Shaping a nanobody against a STAS/SEC14 domain-containing protein

A helical surface that mixes charged side chains with exposed nonpolar ones poses a double problem. A binder has to cover the greasy groups, yet any charge it cuts off from water needs a new partner. The site considered here, on a STAS/SEC14 domain-containing protein from Alphaproteobacteria, was of this kind, with glutamates and an arginine lying among tryptophan, methionine, valine and alanines.

The target sequence: MQAPAQTIQIDHAHKLVEVRLSGFFTAEDAAWTGEELRASILALGTAAGEHVTLYDATDLSIAPNETVEAVKSMFANPQVRPLWARKVAIVSRSALGRMQLQRLREARGDIEIFDDRDAAMAWLLAA

The starting nanobody (VHH): QLQLVETGGGLVKPGGSLRLSCVVSGFFFYYFRHAWVRQAPGKELEWVSSILQNEGEIYYEDSVKGRFTISTDNAKNTLYLQMSSLKPEDTAVYYCARVRGRRGIDTIAHWGQGTQVTVSS

Predicted structure:
Amino acid sequence: MQAPAQTIQIDHAHKLVEVRLSGFFTAEDAAWTGEELRASILALGTAAGEHVTLYDATDLSIAPNETVEAVKSMFANPQVRPLWARKVAIVSRSALGRMQLQRLREARGDIEIFDDRDAAMAWLLAA
Amino acid sequence: QLQLVETGGGLVKPGGSLRLSCVVSGFFFYYFRHAWVRQAPGKELEWVSSILQNEGEIYYEDSVKGRFTISTDNAKNTLYLQMSSLKPEDTAVYYCARVRGRRGIDTIAHWGQGTQVTVSS
């Protein structure tokens, strides 16, 4: 099983947060990624909430059910609502990966899922 | 902001008991691993116990096993260490920590200010 990894990069000019995910995530791994992401969003200051987020999950492994449920729980928590991006895109290469990611829409119906990074980026940056 | 605040330390005679508490601010306490670590005078930091409540994982350093119990109250975002059968060698500053690993001190991500435990006649 590939070790979990994440990177977070910020494009201040476009108010874009890019999260690259790879490997196999437990619920704890997802919690750590969420903490790092929230810290990055808070560092945006007044742009927090006006930003858009791309999750590049191209190399992300299928996760256990408890990981998906933990992520849904974190997305649904009203206390982090002020940090929500205006738009969220997730890129996943496999049909099975996209099916698993569709479950996150139960917590945030405004998540859009793509199989192509360029399409996701075009959608995020559109006015 | 993540803050970890320890309380419950004090002076106790050998054989006595204390319960340490650690209130953790922030979100999603249940999904994170937490630990108690300690530093005795003139000694290096020593891992004592860890818990990951979501997975039901609990570990203890050998010298405290059977005497100390780690637990959480998720509704209060609080970590506990119940200490019994205390010995003079348990004298240390005890720190609450959020950690990435099951054992050891090399994975501490955040820690508190500590609370002094003194076991003396």

Residues are numbered sequentially along each chain, not by an antibody convention. Every structure and every verdict on binding below was predicted by computer, and none was measured. Each step made one change to the reference, meaning the best design up to that point, and was judged against it.

Step 1 was N54L, in the binder's CDR2, where the asparagine only grazed target A27. The result was a large predicted loss. The leucine did settle against A27, so added contact was not enough. Possibly this position on the rim of the interface needed a side chain with a polar group.

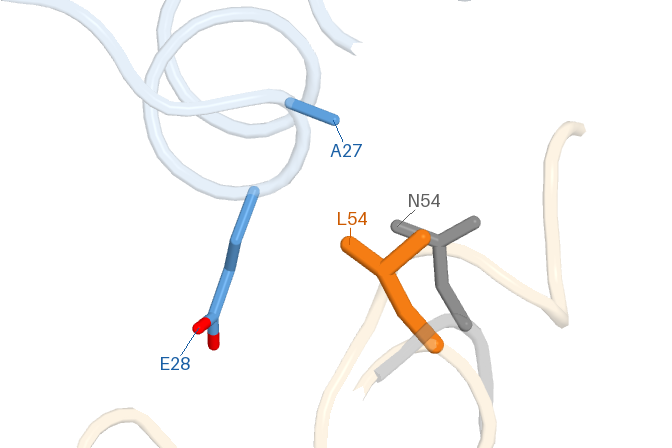
N54L near target A27 and E28, with the old side chain in gray, the new one in orange and target residues in blue. Only one of the repeated predictions is pictured each time, with dashes for its possible hydrogen bonds; the text counts only contacts that most of the models share.

Step 2, R100W, replaced a CDR3 arginine that lay against target W32. Predicted binding was much weaker, and the variant could not be placed reliably on the target. A flexible arginine can lay its flat charged end over an aromatic ring, and a rigid tryptophan may have fitted that space less well.

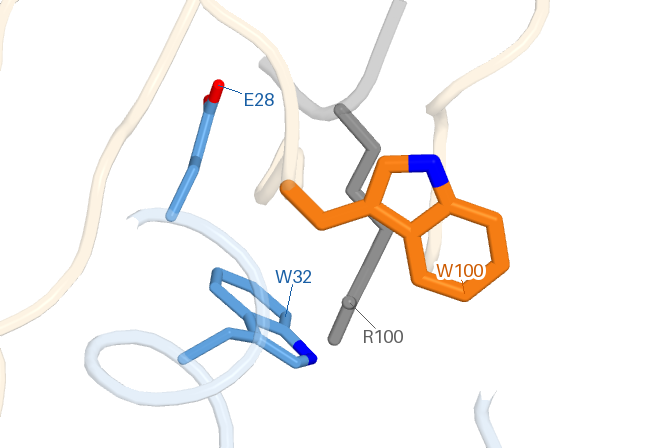
R100W, shown with target E28 and W32.

In step 3, R33Q altered the CDR1 arginine that formed a salt bridge with target E28. The variant ranked worse. Glutamine scarcely reached E28, and target R38 passed from binder F28 to binder F27. The likely cost was the lost charge pair, which a shorter, neutral amide could not replace.

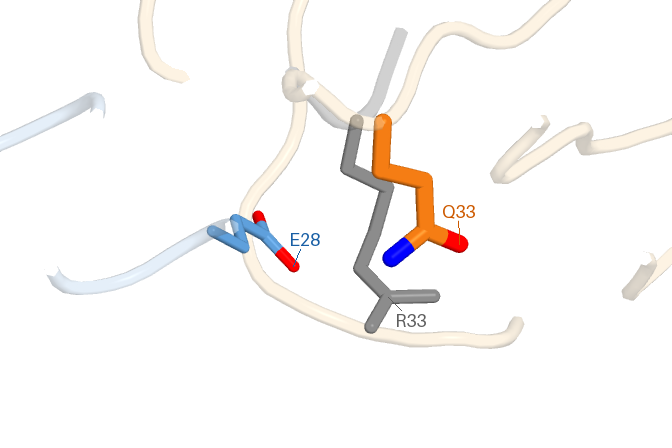
R33Q beside target E28.

Step 4 made the change Y31M in CDR1, where the tyrosine rested on target A27, A70 and M74. It was predicted to be highly damaging, and no dependable binding geometry emerged. Alanines leave shallow surfaces on a helix, which a broad ring probably covered better than a thin, flexible methionine could.

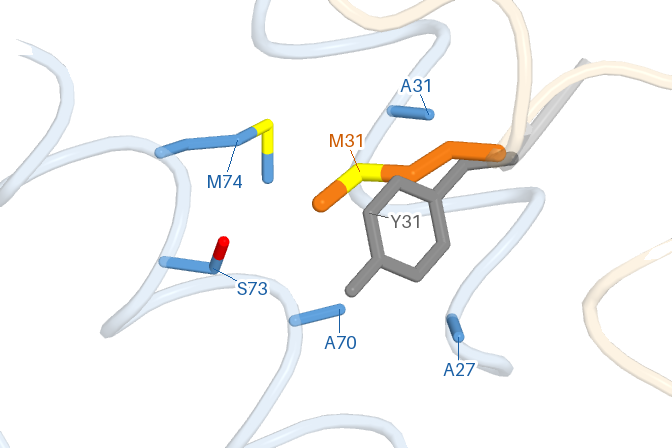
Y31M among target A27, A31, A70, S73 and M74.

Step 5 was L52R, at a CDR2 leucine that leaned on target E28. This design ranked far worse, although the arginine kept the contact and added a salt bridge to E28. Binder E55 now sat near the like-charged target E66, and target R38 again traded binder F28 for F27. Accommodating a long cation next to binder R33 may have cost more than the new charge pair returned.

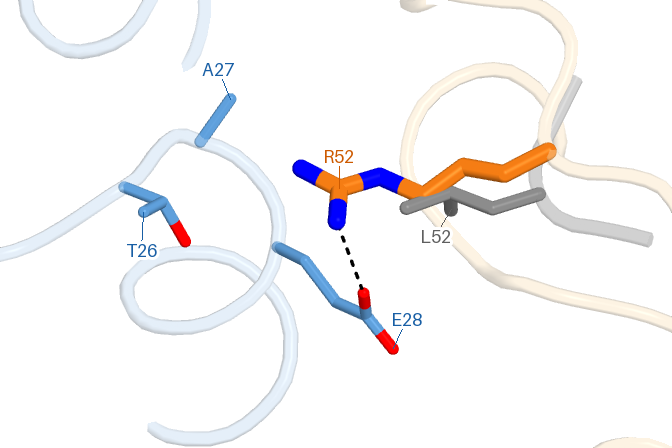
L52R with target T26, A27 and E28.

Step 6, L52N, exchanged the same leucine against target E28 for an amide of similar size. The change was predicted to be tolerated, with no clear gain, so the starting design remained the reference. Asparagine hydrogen-bonded to E28, but binder E55 also came close to that acid, and the attraction and repulsion perhaps cancelled.

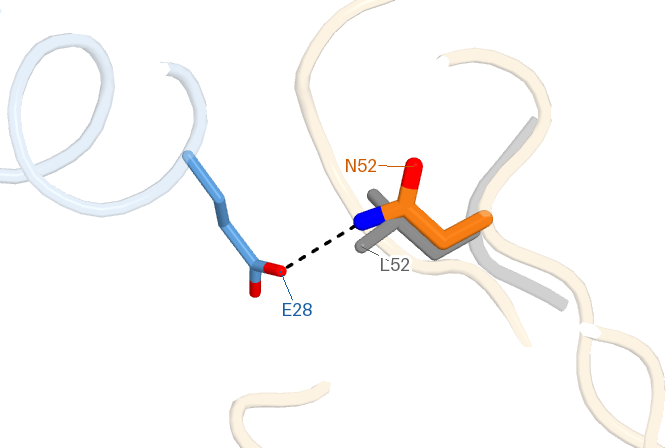
L52N next to target E28.

In step 7, F32K replaced a CDR1 phenylalanine nestled against target A31, W32 and E35. A large predicted loss followed, with no trustworthy model of the complex. Lysine could in principle pair with the glutamate, but the ring's nonpolar surface apparently mattered more.

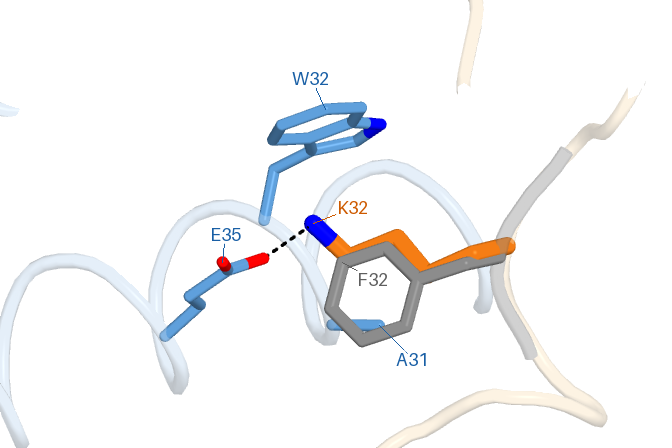
F32K and target A31, W32 and E35.

Step 8 was V99I, in CDR3, where the valine lightly brushed target E28 and W32. Predicted binding was essentially unchanged, and valine stayed. Isoleucine made the same faint contacts, suggesting that its extra carbon found nothing useful to cover.

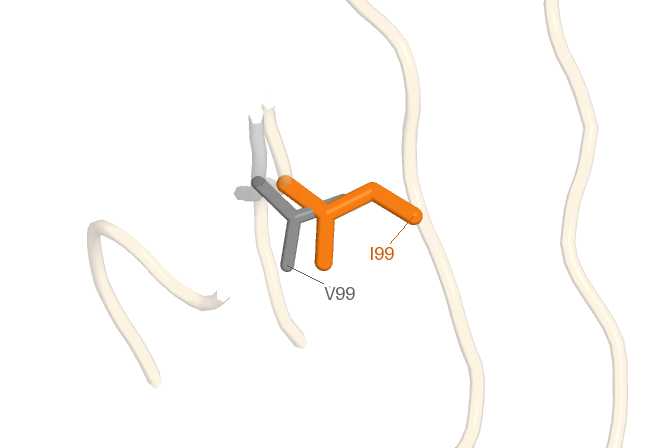
V99I, with no target residue near enough to be drawn.

Step 9, F27Y, added a hydroxyl to a CDR1 ring that sat on target Q79 and V80. The variant ranked better and became the reference. The tyrosine left those partners and only skimmed target E35. Binder F28 exchanged target R38 for S73, while binder Y31 lost target M74. The loop seemed to have resettled, but these contacts did not explain the gain.

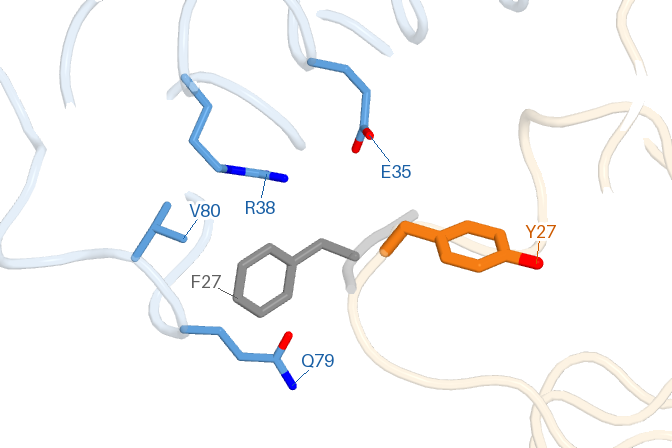
F27Y with target E35, R38, Q79 and V80.

Step 10 introduced G26L next to the new tyrosine, at a glycine in marginal contact with target R38. Predicted binding was weaker. Leucine merely grazed target Q79, binder F28 moved from target S73 back to R38, and binder H110 gained a hydrogen bond to target E35. Glycine allows backbone shapes that other residues resist, and CDR1 may have depended on that freedom.

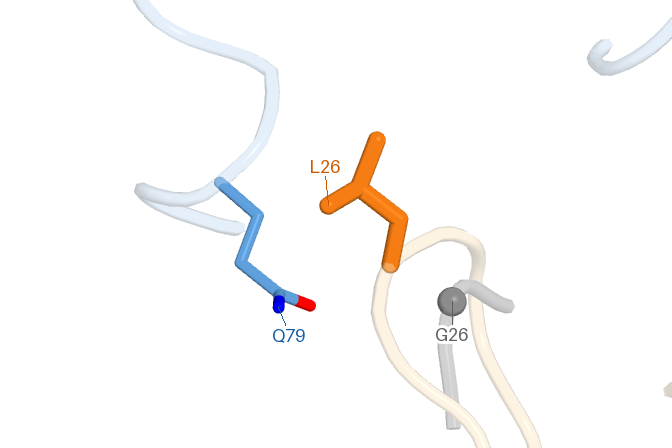
G26L near target Q79.

Step 11 tried N54L on the reference carrying Y27, in which the asparagine just reached target A27 and E66. It ranked far worse, and this time no convincing placement was found. The repeated loss suggested that leucine suited this position poorly whichever ring occupied binder position 27.

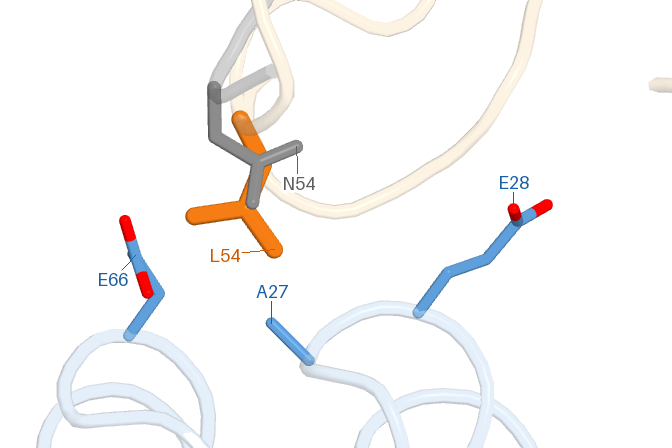
N54L, with the variant laid onto the earlier design's pose, near target A27, E28 and E66.

Step 12 was G101R, at a CDR3 glycine with no consistent contact with the target. The change was predicted to be advantageous and joined Y27 in the reference. The arginine itself only brushed target E28, but binder R33 now lay closely against that glutamate as well as pairing with its charge. Extra positive charge near an acidic surface may have helped, as might a less flexible loop.

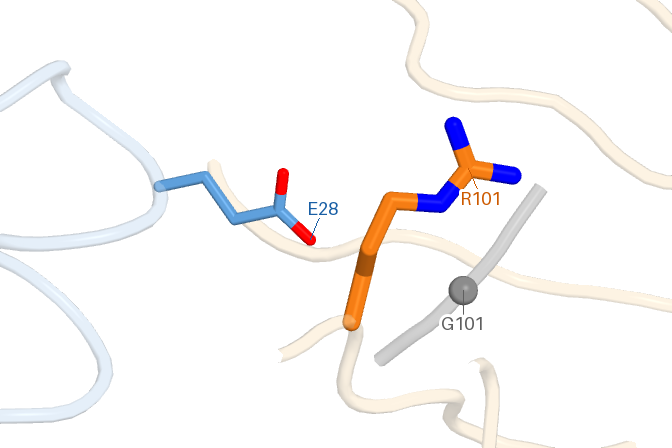
G101R near target E28, with the old binder laid onto the new pose.

In step 13, R100W was made beside the new R101, again removing an arginine that rested on target W32. There was a predicted loss, though a smaller one than in step 2. Tryptophan kept the contact with W32, so covering that ring was not sufficient. Arginine's charge or flexibility probably contributed in both settings.

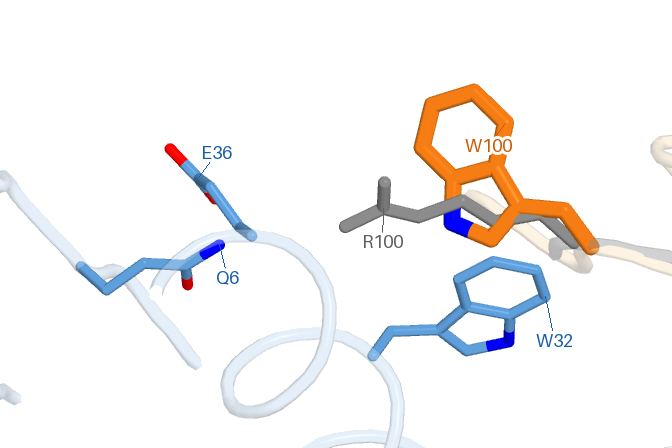
R100W with target Q6, W32 and E36.

Step 14, R102K, changed a CDR3 arginine that had no stable partner on the target. The two designs ranked about equally, and the reference was kept. Lysine found no partner either, and keeping the charge at a position outside the interface presumably disturbed little.

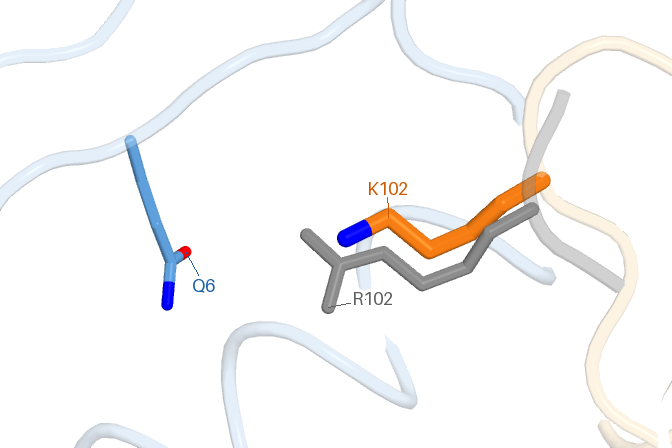
R102K and target Q6.

Step 15 was R33Y, at the arginine that both pressed against target E28 and formed a salt bridge with it. Predicted binding became much weaker. Tyrosine hardly met E28, and binder L52 lost its hold on that residue too, although binder H110 gained contact with target W32. Together with the glutamine result, this pointed to a need for positive charge here.

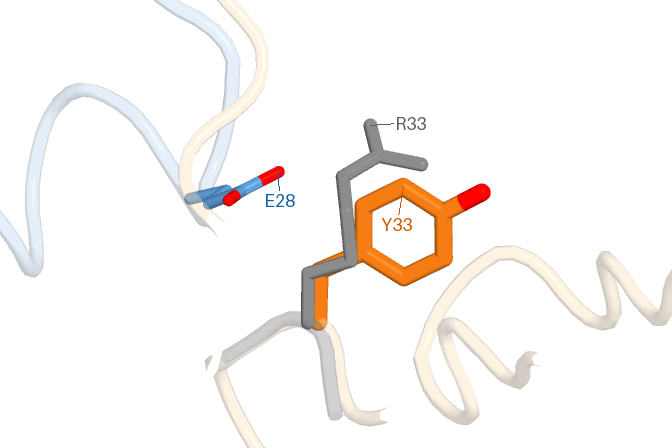
R33Y beside target E28.

In step 16, L52G removed the CDR2 side chain lying against target E28. The variant ranked worse. Glycine made no lasting contact, binder F28 lost target S73, and binder Y31 and H110 picked up target A31 and W32 respectively. Since asparagine was tolerated while glycine and arginine were not, the position seemed to suit a medium-sized, neutral side chain.

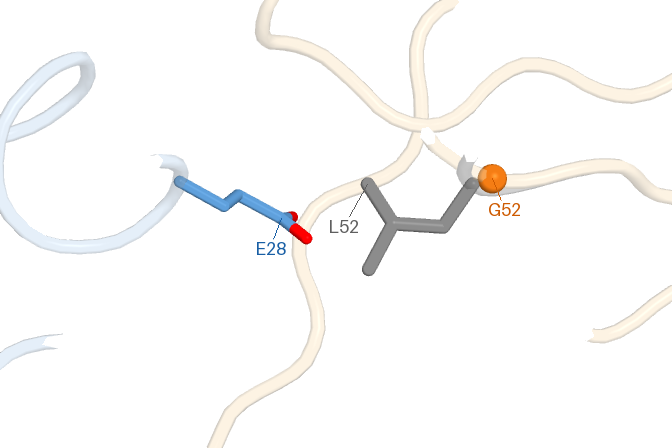
L52G next to target E28.

Step 17, N54Y, put a ring in place of the asparagine that skirted target A27 and E66. Predicted binding stayed about level, and the change was not kept. Tyrosine lay against target A27, E28 and E66 and hydrogen-bonded to the backbone of E28, all without a net benefit. Unlike leucine, both asparagine and tyrosine have side chains that can hydrogen-bond, which may be why they were acceptable.

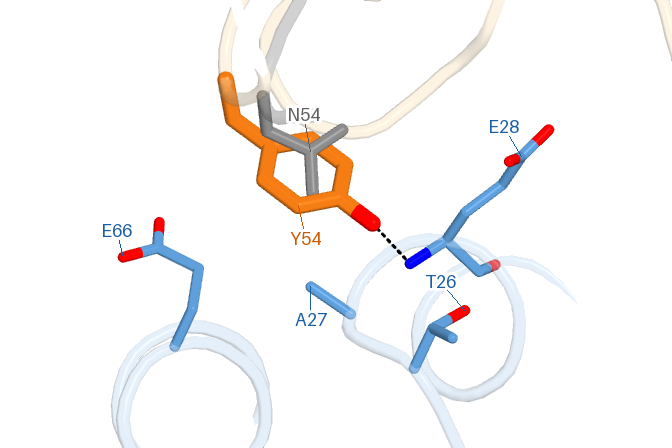
N54Y among target T26, A27, E28 and E66.

Step 18 was H34Y, at a CDR1 histidine that made no regular contact with the target. It brought a predicted gain and was carried forward. The tyrosine also stayed off the target, but binder Y27 now rested on target Q79 and V80, and binder F28 returned from target S73 to R38. The effect was probably indirect, perhaps through better support of the loop from within the nanobody.

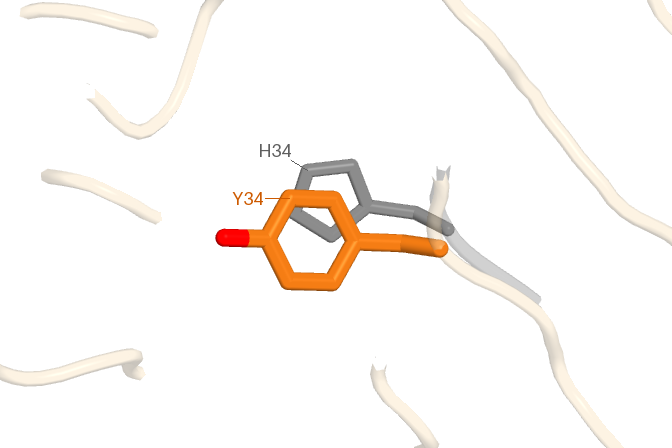
H34Y, with no target residue close enough to be shown.

The best design overall combined F27Y, G101R and H34Y, and its predicted binding was far stronger than that of the start, with a confidently modelled interface.

Its sequence: QLQLVETGGGLVKPGGSLRLSCVVSGYFFYYFRYAWVRQAPGKELEWVSSILQNEGEIYYEDSVKGRFTISTDNAKNTLYLQMSSLKPEDTAVYYCARVRRRRGIDTIAHWGQGTQVTVSS

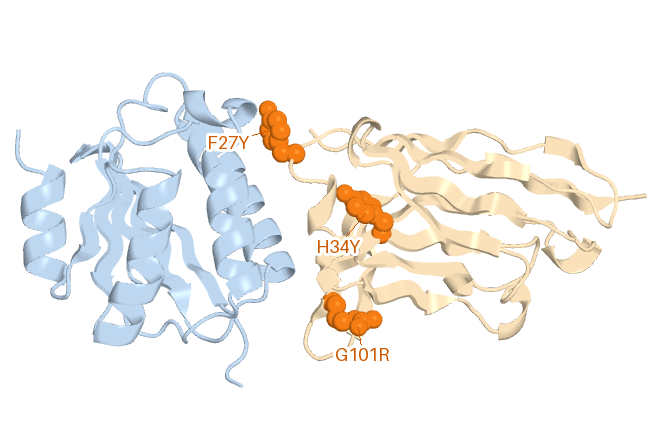
The whole final complex, with the target in pale blue, the binder in pale orange and the side chains that differ from the start as orange spheres.

Against this target, the predictions favored an aromatic CDR1 spread over the nonpolar parts of the helices. In the final model, binder Y27 covered target Q79 and V80, and binder F28 covered target R38, M74, N77 and V80. Binder Y31 lay on target A70 and M74, and binder F32 on target A31, W32 and E35. From CDR3, R98, R100, A109 and H110 gathered around target W32, with R98 also forming a salt bridge to target E35. Binder F28, R98, A109 and H110 were never changed, so their importance rested on modelled contacts alone.

Around target E28, the predictions favored arginine at binder position 33, a medium-sized neutral residue at 52 and a side chain with a polar group at 54. They also favored arginine at 101 and tyrosine at 34, which made little or no direct contact. The binder changes they argued against were trading the rings at 31 and 32 for flexible chains, removing the charge at 33, and placing tryptophan at 100, arginine or glycine at 52, or leucine at 26 or 54.